# Interface mutations in a minibinder against bacterial 4-carboxymuconolactone decarboxylase

A surface rich in charged side chains is well solvated, and a protein that covers it must compensate for the water it displaces. The site considered here, on bacterial 4-carboxymuconolactone decarboxylase, poses this problem: its helices and a connecting loop mix many acidic residues with a few basic and nonpolar ones. The binder is a helical protein of 89 residues.

Target sequence: MDEKQRYAEGMQVRRAVLGDAHVDRSLENLTPFNEEFQEMITRHAWGDIWTRPGLPRHTRSLITISMLIGMNHAEELKMHLKAARNNGVTRDEIKELLMHSAIYCGIPAANAAFHLAASVWDEIGVESL

Starting binder sequence: SEEDRRIRERFEDVLREFLKRYLRRQKRSGKPAPVELDVLYEELKQAFRAGDFDEAERVLREIAAKYGKASPESQEAVRELFELIGRRR

Predicted complex (target, then binder):
């Protein structure tokens, strides 16, 4: 896969996973400081990993959310909780993930994740989506 | 060289602002950003960085034809990008 193809496939998947509005905002926020990092993310995270056929995007979304809870990366966790519906992840599945995380990430982390998920759903308005 | 670095920095600044302006326009109209522009933007940037100014000109002509007439500011940006390619040749 050449670098042009990797970028093109990466951007297509990035938009499908995170949504066009989110990606457009990321592009609007490009600066000389962050641009090369964003290029790397598009090629390697989206072009190399999220394009692999071994797991569907639904499963990759659940894995990503779980890792972000365990690593305490709240801003990225919020982003992927917003993106979850784009990947076919339901609120019931998020609840089960959060219940599961209490065992392996600890009650305080799971509690914070429950609050964050509720605030995300309030923000985006479940019935309007 | 220092001049080459300044020209590259200006080129990328002008190109970035062109993209941002186009994205704001699309948002106001309620249209999604075209995926093709994502790719052309990257191709132009990489061609200029690599010093492939024939390729940079080819990609810029495509951008200009498809996206460069949206506003006077877009037309001006395209004009400056062509000038900067010419200065590097």
């Amino acid at each position: 896969m050449d670098e042009k193809q990797r970028y093109a496939e990466g951007m297509q998947v990035r938009r499908a996973v995170l949504g066009d509005a989110h990606v457009d905002r990321s592009l609007e926020n490009l600066t000389p400081f962050n641009e090369e990092f964003q290029e790397m993310i598009t090629r390697h995270a989206w072009g190399d990993i999220w394009t692999r056929p071994g797991l569907p995007r639904h499963t990759r979304s659940l894995i990503t959310i779980s890792m972000l809870i365990g690593m305490n990366h709240a801003e990225e966790l919020k982003m992927h909780l917003k993106a979850a519906r784009n990947n076919g992840v339901t609120r019931d599945e998020i609840k089960e993930l959060l219940m599961h995380s209490a065992i392996y990430c600890g009650i305080p982390a799971a509690n914070a994740a429950f609050h964050l998920a509720a605030s995300v759903w309030d923000e985006i308005g479940v019935e309007s989506l | 060289s220092e001049e080459d670095r300044r020209i590259r920095e200006r080129f990328e600044d002008v190109l970035r602002e062109f993209l941002k302006r186009y994205l704001r326009r699309q948002k106001r109209s309620g249209k999604p950003a075209p995926v093709e522009l994502d790719v052309l933007y990257e191709e132009l940037k990489q061609a200029f960085r690599a010093g492939d100014f024939d390729e940079a000109e080819r990609v810029l002509r495509e951008i200009a034809a498809k996206y460069g007439k949206a506003s006077p500011e877009s037309q001006e940006a395209v004009r400056e990008l062509f000038e900067l390619i010419g200065r590097r040749r």

All structures and effects on binding described here are computational predictions, not measurements. Each variant is built on the running best and compared with it, and a mutation is carried forward only where stated.

## Helix 2 and helix 1 at the acidic surface

The first variant carries E42Y, in binder helix 2. The original glutamate lies against target Y7, E39 and R43, forming a salt bridge with R43 while sitting near the like charge of E39. In the prediction, the mutant looks like an improvement, and it becomes the running best. The tyrosine contacts target K4, Y7 and E39 and hydrogen-bonds to R43, although binder K45 loses its packing against E39 and binder Q46 its hydrogen bond to it. Broader packing and relief of charge repulsion probably outweigh these losses.

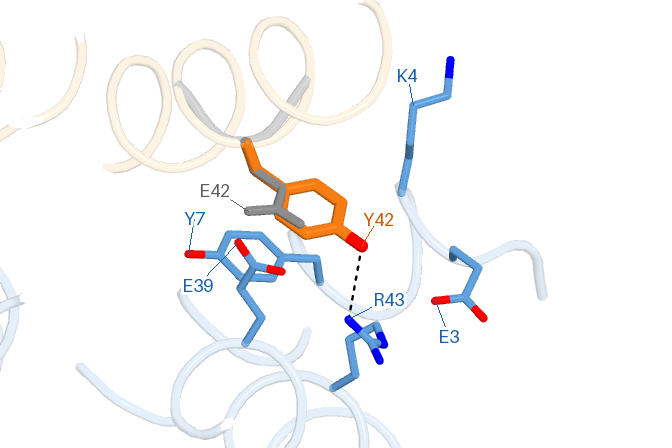
E42Y with target E3, K4, Y7, E39 and R43, showing the old side chain in gray, the new one in orange and target residues in blue. Dashes in these pictures mark polar contacts in a single prediction; the text counts only contacts that most of the models share.

R16T alters a helix 1 arginine that lies along target loop residues L30, T31 and P32 and forms a salt bridge with target E35. Relative to the running best, the mutation is predicted to strongly disfavor complex formation. The variant cannot be placed reliably on the target, so its contacts are unknown. Threonine presumably lacks both the reach to cover the loop and the charge to pair with E35.

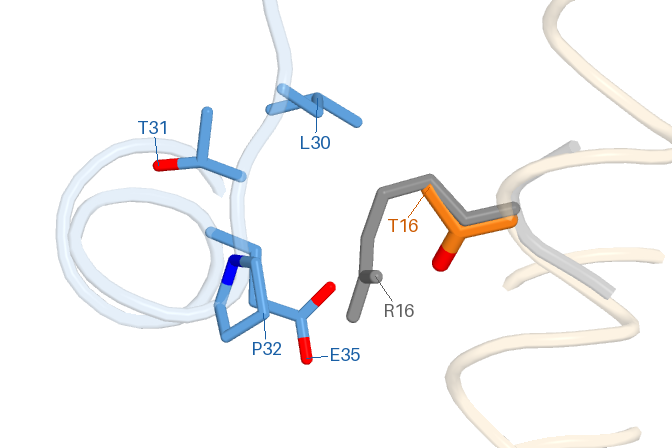
R16T with target L30, T31, P32 and E35.

Y42Q replaces the helix 2 tyrosine that touches target K4, Y7 and E39 and hydrogen-bonds to R43. If this mutation were made, binding would be expected to suffer severely. Glutamine still meets Y7 and E39 but engages neither K4 nor R43, and binder K20 loses its hydrogen bond to the backbone of target E28. This suggests that a neutral side chain is not sufficient here, and that the interaction with R43, which glutamate and tyrosine both provide, matters.

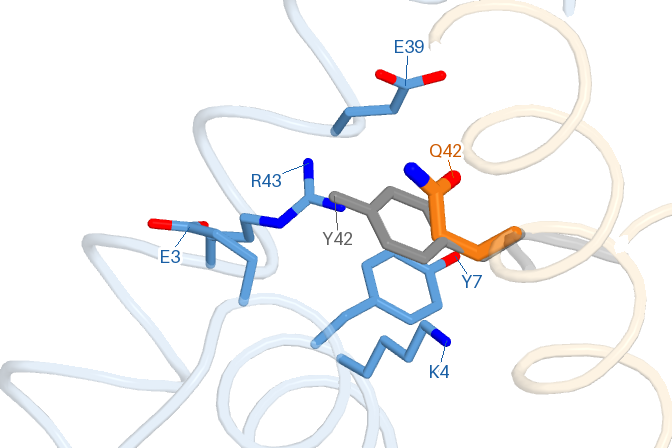
Y42Q with target E3, K4, Y7, E39 and R43.

Y42L puts an aliphatic side chain in place of the same ring, which spans the target from K4 to R43. The modelled mutant looks like a large step backward. Leucine retains only target Y7 and E39. Elsewhere, binder Y41 gains packing against target E35, while binder R49 loses its salt bridge to target E39. Hydrophobicity alone apparently cannot replace the length and hydrogen bonding of tyrosine.

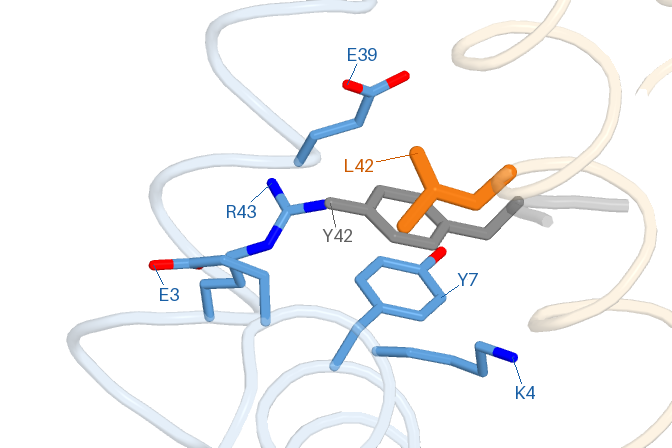
Y42L with target E3, K4, Y7, E39 and R43.

L23M changes a helix 1 leucine that rests against target D24, L27 and E28. Compared with the running best, the computed complex is strongly disfavored. Methionine keeps L27 and E28 but not D24, and the hydrogen bond from binder K20 to the target E28 backbone disappears. Branched leucine may seat the helix better than flexible methionine, though these modest contact changes do not fully explain so large an effect.

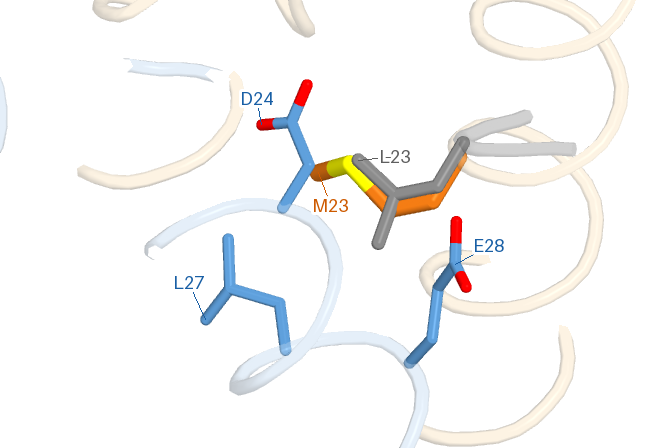
L23M with target D24, L27 and E28.

Y42H exchanges the helix 2 tyrosine, with its contacts to target K4, Y7, E39 and R43, for another aromatic residue. With this mutation, predicted binding would be compromised. Histidine lies against Y7 and E39 and hydrogen-bonds to E39 instead of R43. Binder E12 moves away from the like charge of target E35, and binder K20 loses its bond to the target E28 backbone. The penalty is smaller than with glutamine or leucine, perhaps because a polar ring reproduces part of what tyrosine supplies.

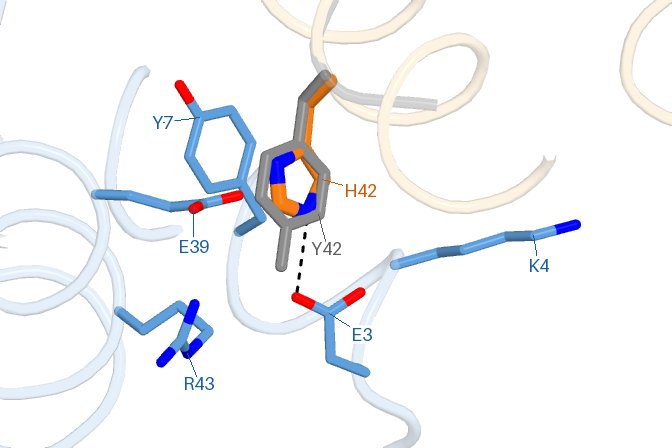
Y42H with target E3, K4, Y7, E39 and R43.

## The binder loop and its flanking helices

K31R lies in the loop between binder helices 1 and 2, where the lysine only grazes target D24. Computationally, the mutant looks like a wash, and the lysine stays. Arginine makes no persistent contact with the target, consistent with a peripheral position where one positive side chain serves about as well as another.

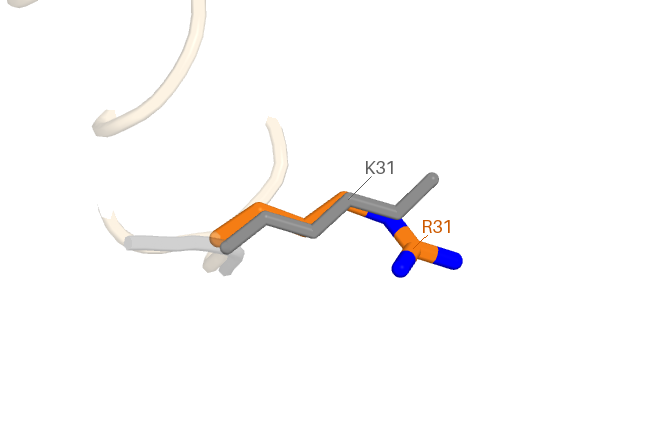
K31R, with no target residue near enough to be drawn.

L23R introduces a charge where the helix 1 leucine meets target D24, L27 and E28. Relative to the running best, it is predicted to weigh heavily against complex formation. Despite the acidic residues nearby, the arginine ends up close to positively charged target R15 and retains packing only with L27. Binder K20 also loses its hydrogen bonds to the backbone of target E28 and L30. Charge repulsion and poorer seating of the helix are plausible causes.

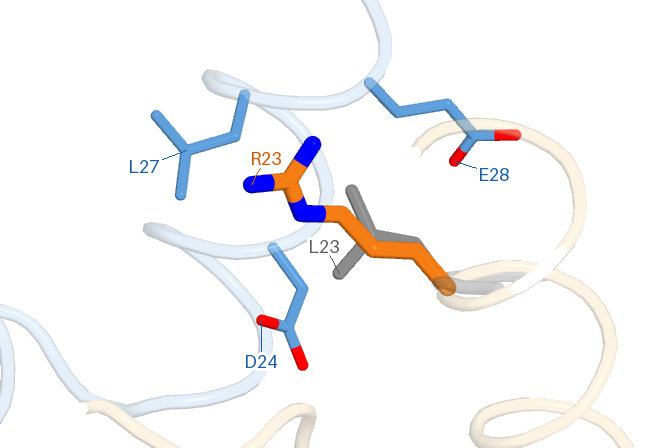
L23R with target D24, L27 and E28.

V39I adds a carbon to a helix 2 side chain that contacts target A8. If this mutation were made, binding would be expected to improve, and it joins E42Y in the running best. Isoleucine still contacts A8, while binder V35, a turn away, now sits against target M11, Q12 and R15. The larger side chain may adjust how this end of the helix lies, extending the packed surface through its neighbor.

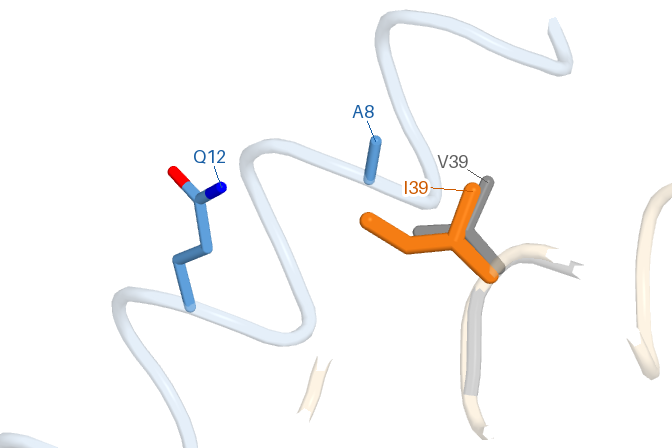
V39I with target A8 and Q12.

L23R is next made in the background containing V39I, where the leucine still touches target D24, L27 and E28. The predicted result looks like a major step backward. Arginine again contacts L27 and approaches target R15, and binder K20 loses its packing and hydrogen bond with target L30. A new salt bridge between binder R24 and target E28 does not compensate. The agreement between backgrounds suggests that the mismatch is local to position 23.

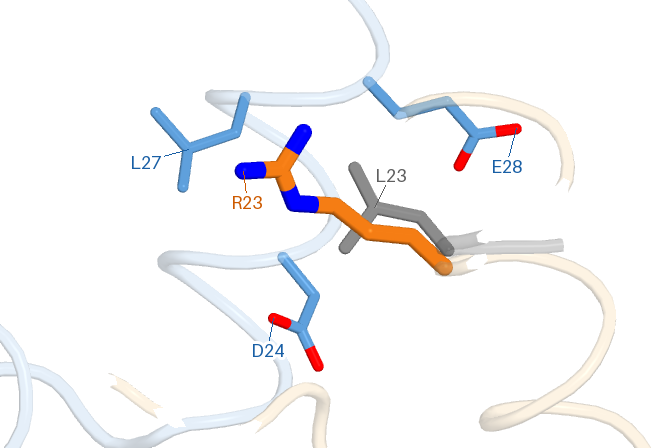
L23R in the V39I background, with target D24, L27 and E28.

D38Q neutralizes a helix 2 aspartate that lies against target M11 and forms a salt bridge with target R15. Against the running best, the mutation seems to disfavor the modelled complex. Glutamine keeps M11, reaches target L27 and hydrogen-bonds to R15, but binder L23 loses contact with target D24, and binder V35 with M11. A neutral hydrogen bond is probably an incomplete substitute for the charge pair.

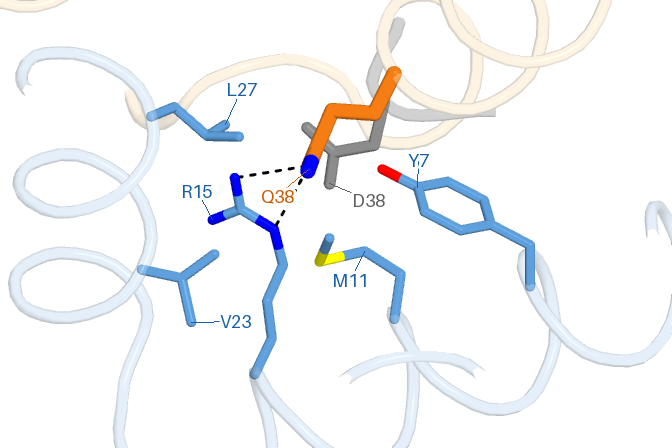
D38Q with target Y7, M11, R15, V23 and L27.

A33G removes the methyl group from a binder loop residue whose backbone hydrogen-bonds to target D24. The computed mutant looks like an improvement and is carried forward with E42Y and V39I. The glycine backbone bonds to target R15 as well as D24. Binder L23 no longer touches D24, and binder E12 is no longer close to target E35. Glycine's conformational freedom likely lets the loop present its backbone to R15.

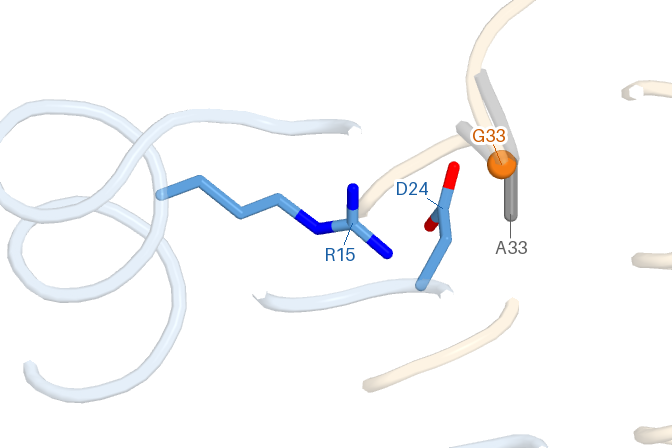
A33G with target R15 and D24.

## Helical faces along target residues 11 to 35

Y41E replaces a helix 2 tyrosine that both packs against and hydrogen-bonds to target E35. Were this mutation made, binding would be predicted to weaken. The glutamate has no lasting target contact. Binder R49 loses its salt bridge to target E36 and binder K20 its packing with target L30, although binder L19 gains contact with target L27. The likely cost is the loss of the ring and its hydroxyl, for which a carboxylate is a poor replacement opposite an acidic patch.

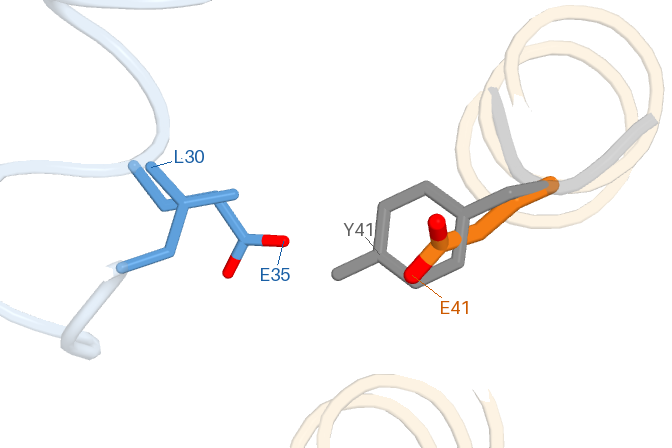
Y41E with target L30 and E35.

L23P alters the helix 1 leucine, which now contacts target L27 and E28. Relative to the running best, predicted complex formation is strongly disfavored. Proline does not stably engage the target. Binder K20 and K27 lose, respectively, their hydrogen bond and salt bridge to target E28, and binder G33 loses its bond to target R15. Lacking an amide hydrogen, proline probably distorts the helix in addition to removing the leucine's packing.

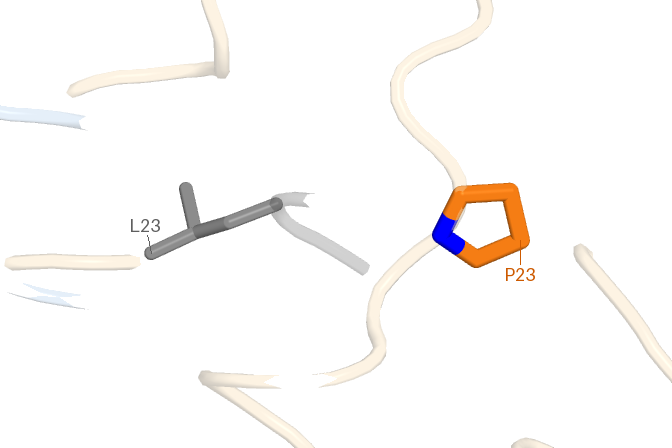
L23P, with the old binder laid onto the new pose and no target residue near enough to be drawn.

K20I replaces a helix 1 lysine that lies against target E28 and L30 and hydrogen-bonds to their backbone. If it were made, binding would be expected to stay about the same, so the lysine is retained. Isoleucine touches only E28, while binder R24 gains a salt bridge to that residue, which may offset the lost bonds. This result cautions against blaming earlier penalties on lost K20 hydrogen bonds alone, since those losses may simply accompany a shifted helix.

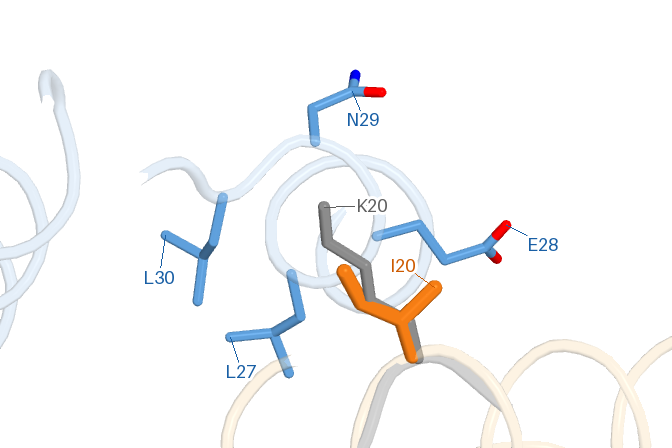
K20I with target L27, E28, N29 and L30.

D38S puts a small neutral residue in place of the helix 2 aspartate that contacts target M11 and pairs with target R15. In the prediction, the mutant looks like a step backward. Serine keeps M11 but not R15. Binder G33 also loses its bond to R15, and binder V35 its contacts with target M11 and Q12. Together with D38Q, this suggests that the carboxylate helps hold R15 and organize the surrounding interface.

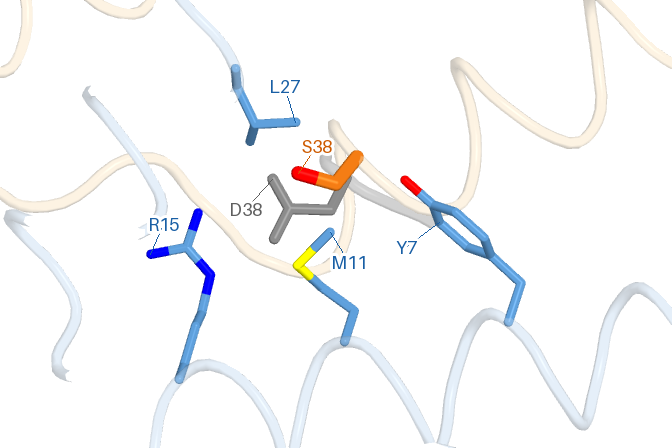
D38S with target Y7, M11, R15 and L27.

L19E changes a helix 1 leucine that makes only marginal contact with target L27. Compared with the running best, the mutation is computed to strongly disfavor the complex. Glutamate likewise only brushes L27, but binder K20 loses its packing with target L30 and its hydrogen bonds to the backbone of target E28 and L30. The direct contacts do not explain the result. An added negative charge near an acidic surface, or disturbed packing within the binder, could be responsible.

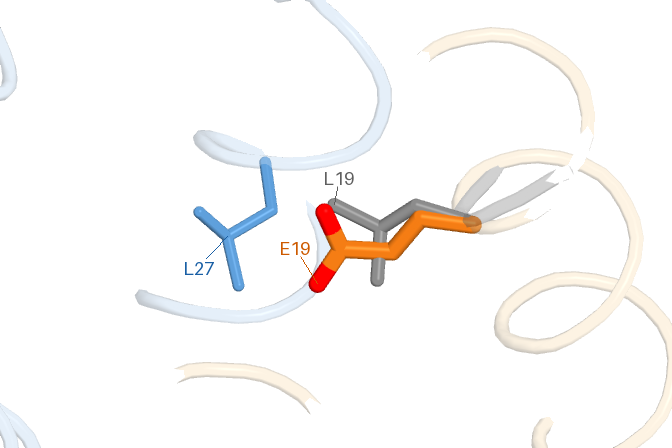
L19E with target L27.

## The interface as a whole

The best design overall is E42Y/V39I/A33G. It is predicted to bind far better than the starting design, and its interface is modelled with confidence.

Final binder sequence: SEEDRRIRERFEDVLREFLKRYLRRQKRSGKPGPVELDILYYELKQAFRAGDFDEAERVLREIAAKYGKASPESQEAVRELFELIGRRR

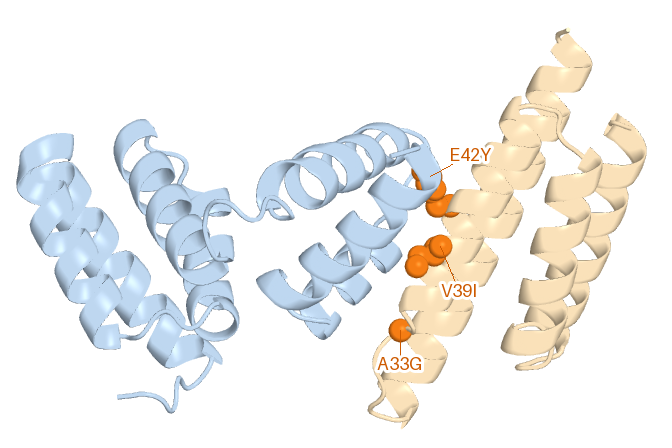
The final complex, with the target in pale blue, the binder in pale orange and the side chains that differ from the start as orange spheres.

On binder helix 1, the predictions favor arginine at position 16, long enough to cover the target loop and pair with target E35, and leucine at 23, against target L27 and E28. They also favor keeping leucine at 19, although it makes little direct contact. Binder position 20 accepts lysine or isoleucine, and loop position 31 lysine or arginine. Glycine is preferred to alanine at loop position 33, where the backbone engages target R15 and D24.

On binder helix 2, the predictions favor aspartate at 38 to pair with target R15, and isoleucine at 39 against target A8, with binder V35 packing alongside. They favor tyrosine at both 41 and 42, where the rings supply packing surface and the residues hydrogen-bond to target E35 and R43, respectively.

The predictions argue against acidic side chains at binder positions 19, 41 and 42, a short neutral residue at 16, and loss of the charge at 38. They also disfavor methionine, arginine or proline at 23, and glutamine, leucine or histidine in place of the tyrosine at 42. Overall, this target appears to prefer well-placed charge pairs supported by closely fitting aliphatic and aromatic side chains.